Antibody substitutions against PurS

The starting design is an antibody Fv modelled across a helix and neighbouring strands of its target, the bacterial phosphoribosylformylglycinamidine synthase subunit PurS. All structures and binding outcomes here are computed, not measured.

Target: MARVAVDVMLKPEILDPQGQAILGAIKRLGHTGVRSVRQGKHFELDVDGTLDDATLAMIEELAATLLSNPVIEDFVVRRSE

Starting design: VH: QVQLVQSGAEVKKPGSSVKVSCKASGGTDNMFRLSWVRQAPGQGLEWMGWINTNSGRTNYAQKFQGRVIITADESSNTAYMELNSLKSEDTAVYYCAKGLYDFDDETGIYAYAGVGIWGQGTMVTVSS VL: DIVLTQTPLSLPVSLGDQASISCRSSQSLLNSFGMNSLHWYLQKPGQSPKLLIYKASNRFSGVPDRFSGSGSGTDFTLKISRVEAEDLGVYFCSQRLQPNRVTFGAGTKLELK

The predicted pose of the binder on its target:
């Protein structure tokens, strides 16, 4: 049993309206030290077996097709813990 | 270490088809992300497409869409590339190549490391 | 598709020289996580291509430390600190930035003067 995380973020060139709204709220509260906010997704996967190339290729396919939209988002696969 | 062994050279007439095989051996994860790349004589490398052998999912370069079919037979650890409606400009060496993944201890990231294992190549000659 | 432009197309050298090969991408290969999807290959005469450098700067297993990769975004460089006879051949850069299809540069032939 292996545990992996998949982190998903909007591509740098894609506008993040939720992040912009949060930044605006931070400024209205009087905080001036935060220059940008961007929001992402985090998934924890428990995977049977070992993290060989076959399993990593399967996780990459899941991340690209189900966990993200590859037109507007990037992802990475990390060791969890 | 995984090895990729391809079928032998072929001479074909225009309008026909060729099917090149690529057999993986020597490892526990023999061929799960496999690409096909060709190289015309004296020319650079041209990516044709890939297959994920687990799912059967493929992705083809636009130039070959409709003419190339990439398949895999997991029971024999063999992948195939079929190119139809051959033309003289399809004369090339055809390679299969396996994608690899790497782990970075500092970031904890598992990432695609490119195509690290290449077959020996299969020369396909298309002539009248 | 992402176009990769290599310069020079031919690089005559003497053994022991430093060599530097450039690869320029038509769009940034840097993702939101700071990773560049740029890889370098060497094809020696009569052989299949071999992976040298992946993700812009990581040497593949068994690649001598005289090879180094650098750069980010759109501009990438492969350097050889001291060229040896076994280093002669054609060098290709390649990219696999999702969702884009894989492309290769046209190649740089490293050859003796």
């Amino acid at each position: 049993m292996a545990r992996v995380a998949v982190d998903v973020m909007l591509k740098p060139e894609i506008l993040d309206p939720q992040g912009q709204a949060i930044l605006g709220a931070i400024k209205r509260l009087g905080h001036t030290g935060v220059r940008s906010v961007r929001q992402g997704k985090h998934f924890e996967l428990d995977v049977d077996g070992t993290l060989d190339d076959a399993t990593l290729a399967m996780i990459e396919e899941l991340a690209a097709t189900l966990l993200s939209n590859p037109v507007i988002e990037d992802f990475v696969v990390r060791r969890s813990e | 270490q995984v090895q990729l062994v391809q079928s032998g050279a072929e001479v074909k007439k225009p309008g026909s088809s060729v099917k090149v095989s690529c057999k993986a051996s020597g490892g526990t994860d023999n061929m799960f992300r496999l690409s096909w790349v060709r190289q015309a004589p004296g020319q650079g490398l041209e990516w044709m497409g890939w297959i994920n052998t687990n799912s059967g999912r493929t992705n083809y370069a636009q130039k070959f869409q409709g003419r190339v079919i990439i398949t895999a037979d997991e029971s024999s650890n063999t992948a195939y590339m079929e190119l139809n409606s051959l033309k003289s400009e399809d004369t090339a060496v055809y390679y299969c190549a396996k994608g690899l993944y790497d782990f970075d201890d500092e970031t904890g990231i598992y990432a695609y490391a490119g195509v690290g294992i290449w077959g020996q190549g299969t020369m396909v000659t298309v002539s009248s | 598709d992402i176009v990769l432009t290599q310069t020079p197309l031919s690089l005559p050298v003497s053994l022991g020289d430093q060599a530097s090969i450039s690869c320029r991408s038509s769009q940034s290969l840097l993702n939101s996580f700071g990773m560049n999807s740029l890889h370098w290959y060497l094809q020696k005469p009569g052989q299949s291509p071999k992976l040298l450098i992946y993700k812009a700067s990581n040497r593949f297993s068994g690649v001598p430390d005289r090879f180094s990769g650098s750069g980010s975004g759109t501009d990438f460089t492969l350097k050889i600190s001291r060229v040896e006879a076994e280093d002669l051949g054609v060098y290709f850069c390649s990219q696999r930035l999702q969702p884009n299809r894989v492309t290769f540069g046209a190649g740089t032939k490293l050859e003796l003067k």

Numbering is sequential along each chain. Binder residues are marked VH or VL; the rest belong to the target. VH Arg33, VH Lys98 and VL Arg96 form salt bridges with the acidic helix, where VH Tyr101 also rests. VH Tyr110 and VL Phe33 lie against the strands.

1. Problem: True or false: VH p.Tyr101Thr would outperform the starting design. Solution: False, the two are predicted to tie. In CDR-H3, tyrosine packs against Asp53, Leu56, Ala57 and Glu60 and hydrogen-bonds to Glu60, whereas threonine only grazes Leu56. New contacts nearby, including VH Phe32 against Asp53, may compensate. Tyrosine stays.

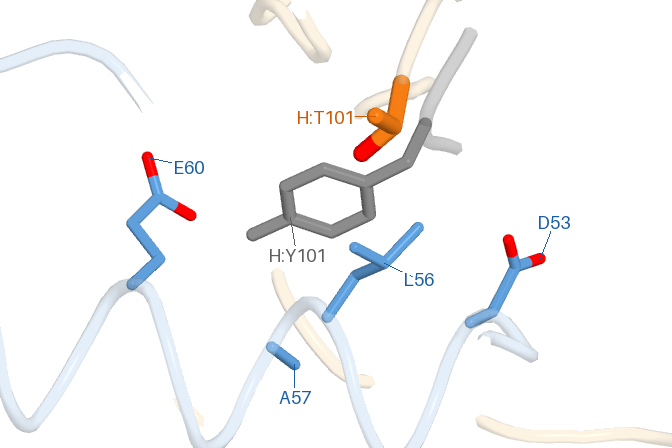
VH p.Tyr101Thr beside Asp53, Leu56, Ala57 and Glu60, with the old side chain gray, the new one orange and target residues blue. The close-ups each come from a single predicted structure, whose polar contacts are dashed; only those that persist from model to model count as bonds in the text.

2. Problem: Sorry to bother you, but is VL p.Phe33His favourable for binding? Solution: No, it is predicted to be unfavourable. This CDR-L1 phenylalanine covers Asp7, Val8, Met9, Asp74, Phe75 and Val76. Histidine keeps most of that packing and hydrogen-bonds to the backbones of Asp7 and Asp74, but a polar ring probably suits this partly hydrophobic patch less well. Phenylalanine stays.

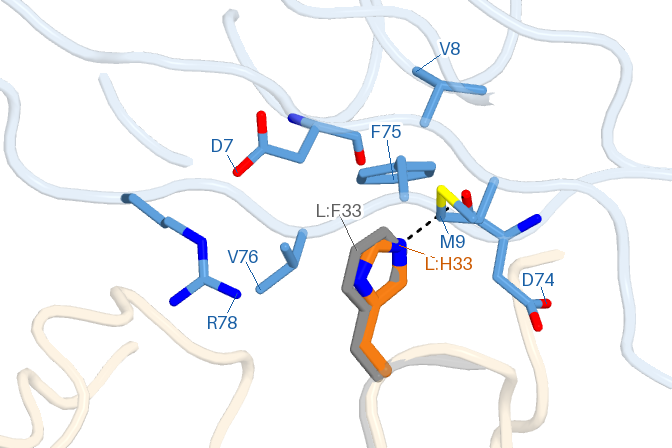
VL p.Phe33His with Asp7, Met9, Asp74, Phe75 and Val76.

3. Problem: I'm worried VH p.Asn52Leu might wreck binding. Should I be? Solution: No, it is predicted to enhance it. In CDR-H2, a hydrogen bond to Glu61 gives way to packing against that residue. VH Ser55 also loses its bond to Glu61, while VH Arg33 gains a salt bridge there. Nonpolar contact combined with charge pairing may suit this glutamate better. This mutant becomes the best design so far.

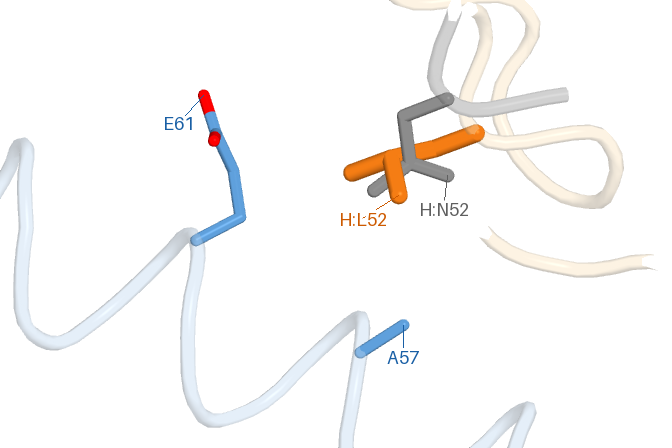
VH p.Asn52Leu with Ala57 and Glu61.

4. Problem: True or false: VH p.Arg57Ser would beat the best design so far. Solution: False, a tie is predicted. This CDR-H2 arginine packs against Glu61 and forms a salt bridge with it; serine hardly reaches it. The bridge seems dispensable, perhaps because VH Arg33 also pairs with Glu61. Arginine stays.

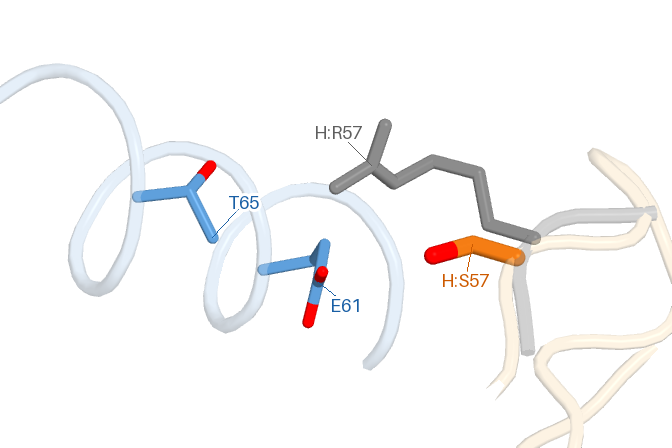
VH p.Arg57Ser with Glu61 and Thr65.

5. Problem: Could you please say whether VH p.Arg33Thr is a favourable change? Solution: It is predicted to be neutral. CDR-H1 gives up salt bridges to Glu60 and Glu61, and threonine merely brushes Ala57. New packing by VH Trp50 against Glu61, and by VL Pro99 against Glu60 and Ala64, may offset the loss. Arginine stays.

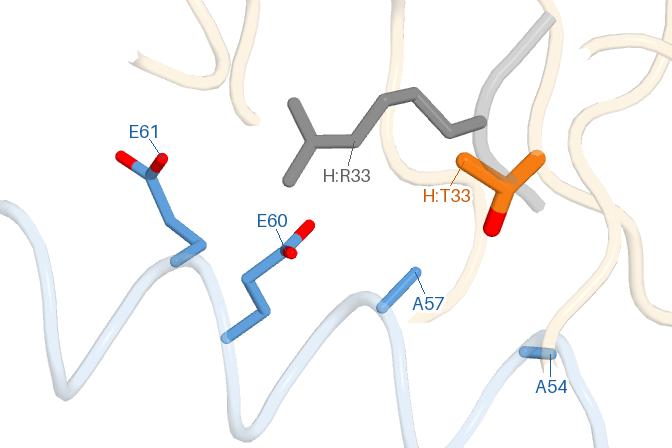
VH p.Arg33Thr with Ala57, Glu60 and Glu61.

6. Problem: Should I worry that VH p.Gly108Asp might spoil binding? Solution: No, the prediction is essentially unchanged. Aspartate preserves this CDR-H3 position's backbone hydrogen bond with Arg79 and adds packing and a salt bridge there. The cost of stripping water from the charges may cancel the benefit. Glycine stays.

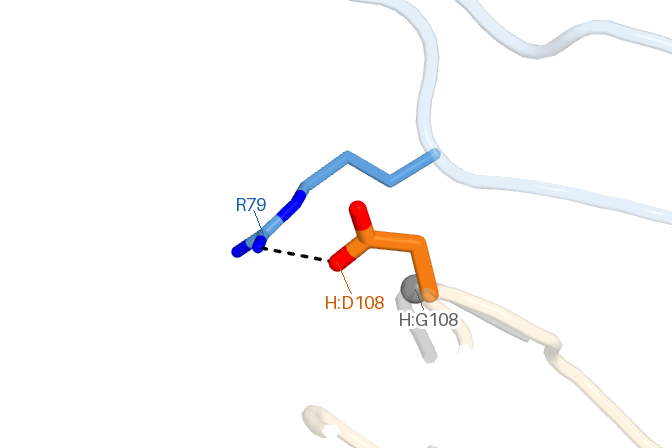
VH p.Gly108Asp with Arg79.

7. Problem: True or false: VH p.Tyr101Arg would outperform the best design so far. Solution: False, they are predicted to be level. Arginine trades much of tyrosine's helix packing for salt bridges to Asp53 and Glu60. However, VH Lys98 and VL Arg96 lose their bridges to those same residues, and VH Arg33 loses Glu61, so the new charge appears to replace existing pairings. Tyrosine stays.

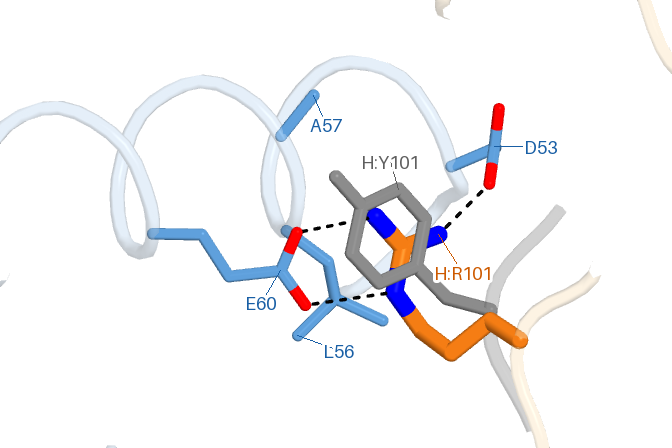
VH p.Tyr101Arg with Asp53, Leu56, Ala57 and Glu60.

8. Problem: Pardon the interruption, but would VH p.Arg57Tyr help? Solution: It is predicted neither to help nor to harm. Tyrosine packs against Glu61 but cannot form arginine's salt bridge. Together with the serine mutant, this suggests that the position needs neither charge nor bulk. Arginine stays.

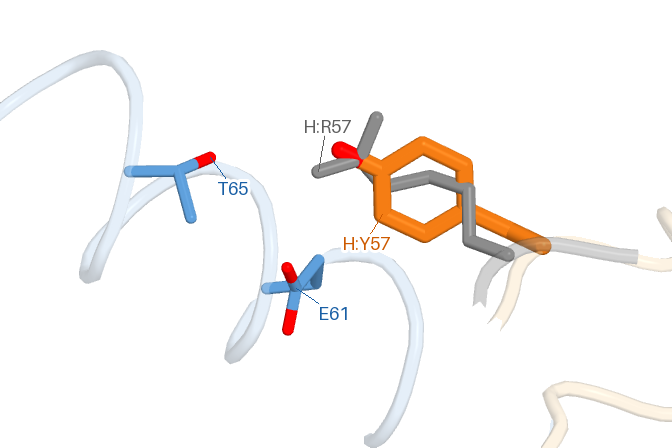
VH p.Arg57Tyr with Glu61 and Thr65.

9. Problem: I'm nervous that VL p.Met35Leu could damage binding. Will it? Solution: No, binding is predicted to improve. Methionine in CDR-L1 packs against Val76, while leucine makes only faint contact, so the contacts do not explain the gain. Possibly the less flexible side chain steadies the loop. This mutant becomes the best design so far.

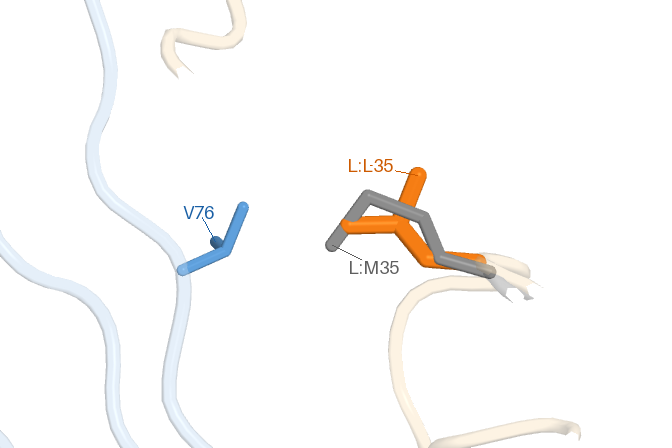
VL p.Met35Leu with Val76.

10. Problem: True or false: VH p.Tyr101Trp would beat the best design so far. Solution: False, it is predicted to underperform. Tryptophan packs against the same helix residues and keeps the backbone hydrogen bond to Asp53, but loses the bond to Glu60. Threonine also lacks that bond without penalty, so the broader ring may simply fit less comfortably. Tyrosine stays.

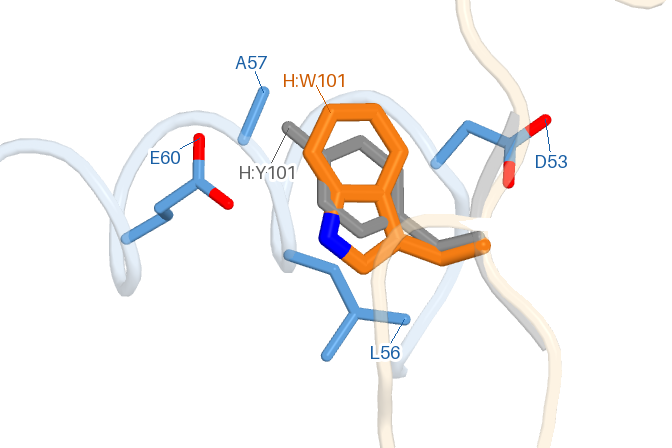
VH p.Tyr101Trp with Asp53, Leu56, Ala57 and Glu60.

11. Problem: Sorry to ask, but is VL p.Asn31Asp favourable? Solution: It comes out neutral in the prediction. Both side chains pack against Asp74 from CDR-L1, though aspartate brings a like charge close. Any repulsion may be balanced by shifts in CDR-L3, where VL Pro99 gains packing against Pro70 and Val71. Asparagine stays.

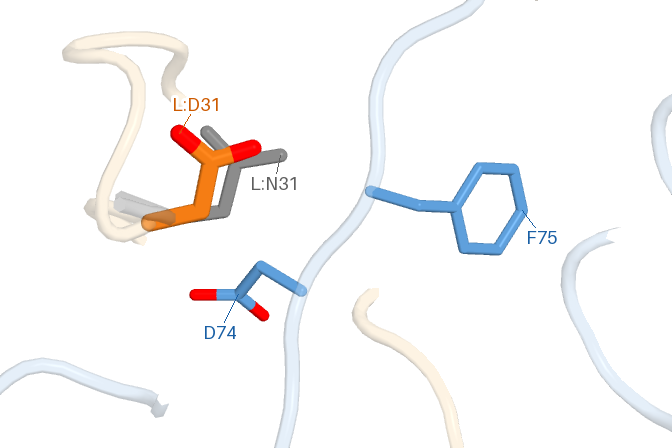
VL p.Asn31Asp with Asp74 and Phe75.

12. Problem: I'm worried about VH p.Tyr110Asp. Should I be? Solution: Yes, binding is predicted to be far worse. This CDR-H3 tyrosine packs against Leu51, Leu56, Val77, Arg78 and Arg79, and its backbone hydrogen-bonds to that of Val77. Aspartate loses all this and puts a negative charge near Glu60. VH Gly108 also loses its bond to Arg79 and VH Ile109 leaves Val76, suggesting that the ring anchors the loop along the strand. Tyrosine stays.

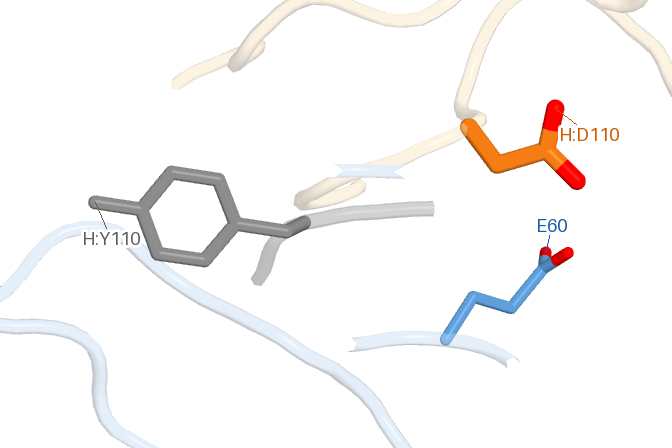
VH p.Tyr110Asp with Glu60, the old binder laid onto the new pose.

13. Problem: True or false: VH p.Met31Ser would outperform the best design so far. Solution: True, it is predicted to do so. This CDR-H1 methionine has no consistent target contact, and serine just brushes Ala54, while VH Lys98 gains packing against Asp53. A small polar residue may let the loops settle closer to the helix, though the contacts offer little evidence. This mutant becomes the best design so far.

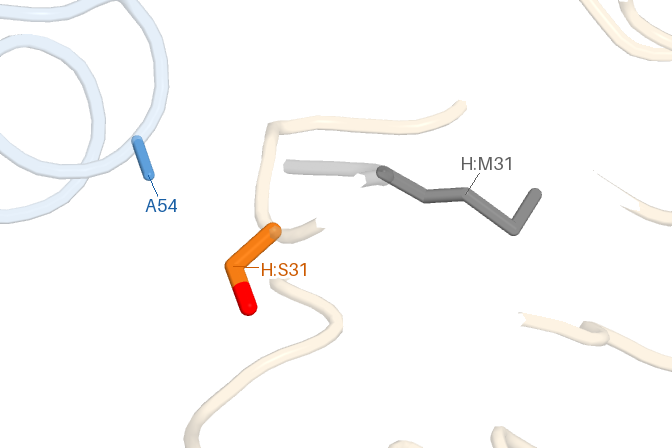
VH p.Met31Ser with Ala54.

14. Problem: If you have a moment, is VH p.Asp29Ser an improvement? Solution: No, the predicted effect is neutral. This CDR-H1 aspartate lies near the like charges of Asp52 and Asp53, but also packs against Asp52 and hydrogen-bonds to the Asp53 backbone. Serine removes both the repulsion and those contacts, which may cancel out. Aspartate stays.

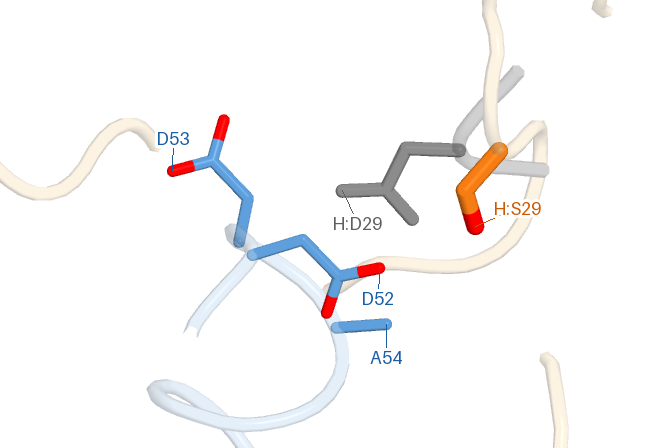
VH p.Asp29Ser with Asp52, Asp53 and Ala54.

15. Problem: Should I fear that VL p.Ser32Ala will weaken binding? Solution: No, it is predicted to leave binding alone. In CDR-L1, alanine loses the side-chain hydrogen bond to Asp74, keeps the backbone bond and packing there, and adds contact with Pro12. The hydroxyl therefore seems optional. Serine stays.

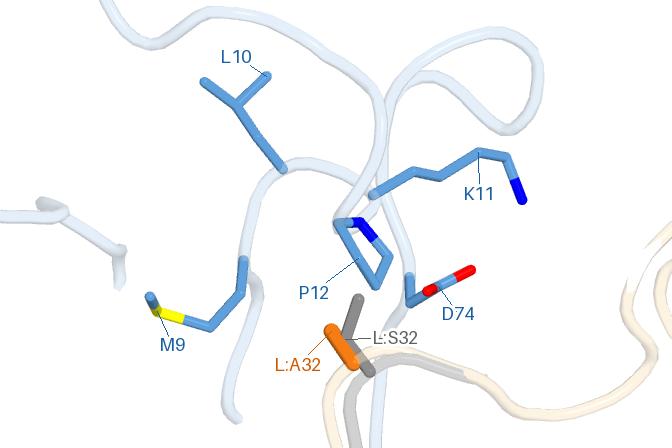
VL p.Ser32Ala with Pro12 and Asp74.

16. Problem: True or false: VH p.Gly99His would beat the best design so far. Solution: False, the prediction is a draw. Either residue at this CDR-H3 position is at most in marginal contact with Asp53, so the added ring apparently finds little to engage. Extra packing by VH Leu52 and VL Pro99 brings no net gain. Glycine stays.

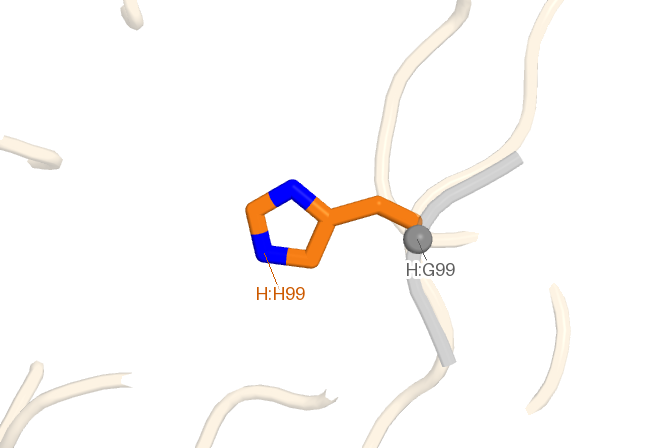
VH p.Gly99His, with no target residue close enough to be drawn.

17. Problem: Sorry to trouble you, but is VL p.Phe33Thr favourable? Solution: No, it is predicted to be unfavourable. Of phenylalanine's broad contact across the strands, threonine retains only Val76, and VL Ser32 loses its side-chain hydrogen bond to Asp74. With the histidine result, this suggests that both size and nonpolar character matter here. Phenylalanine stays.

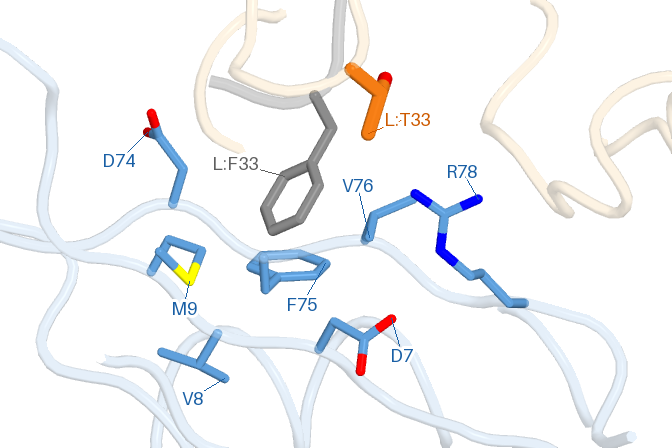
VL p.Phe33Thr with Asp7, Val8, Met9, Asp74, Phe75 and Val76.

The best design overall carries VH p.Asn52Leu, VL p.Met35Leu and VH p.Met31Ser. It is predicted to bind far better than the starting design, with a confidently modelled interface.

Final design: VH: QVQLVQSGAEVKKPGSSVKVSCKASGGTDNSFRLSWVRQAPGQGLEWMGWILTNSGRTNYAQKFQGRVIITADESSNTAYMELNSLKSEDTAVYYCAKGLYDFDDETGIYAYAGVGIWGQGTMVTVSS VL: DIVLTQTPLSLPVSLGDQASISCRSSQSLLNSFGLNSLHWYLQKPGQSPKLLIYKASNRFSGVPDRFSGSGSGTDFTLKISRVEAEDLGVYFCSQRLQPNRVTFGAGTKLELK

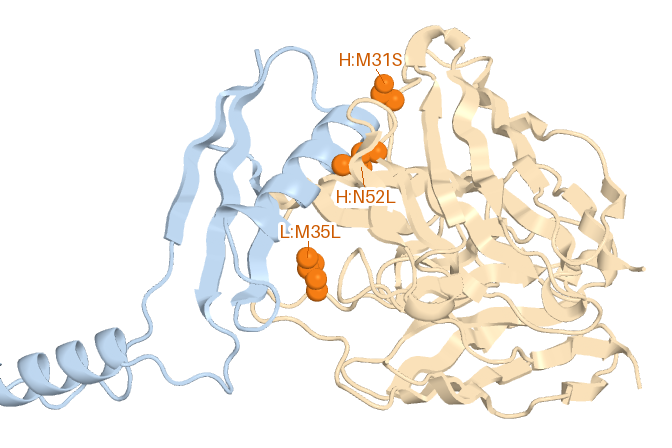
The whole final complex, with the target pale blue, the binder pale orange and the side chains that differ from the start as orange spheres.

For this target, the predictions favour large aromatic side chains against the strands: tyrosine at VH 110, beside Leu51, Leu56 and Val77 to Arg79, and phenylalanine at VL 33, over the patch around Met9, Phe75 and Val76. These appear to carry the interface, supported by backbone hydrogen bonds from CDR-H3. Around them, the predictions favour leucine at VH 52 against Glu61, leucine at VL 35 and a small serine at VH 31.

Basic residues complement the acidic helix, but VH Arg33 and VH Arg57 are each replaceable, and new salt bridges from VH 101 or VH 108 bring no predicted gain. The changes to avoid are aspartate at VH 110, smaller or more polar residues at VL 33, and tryptophan at VH 101.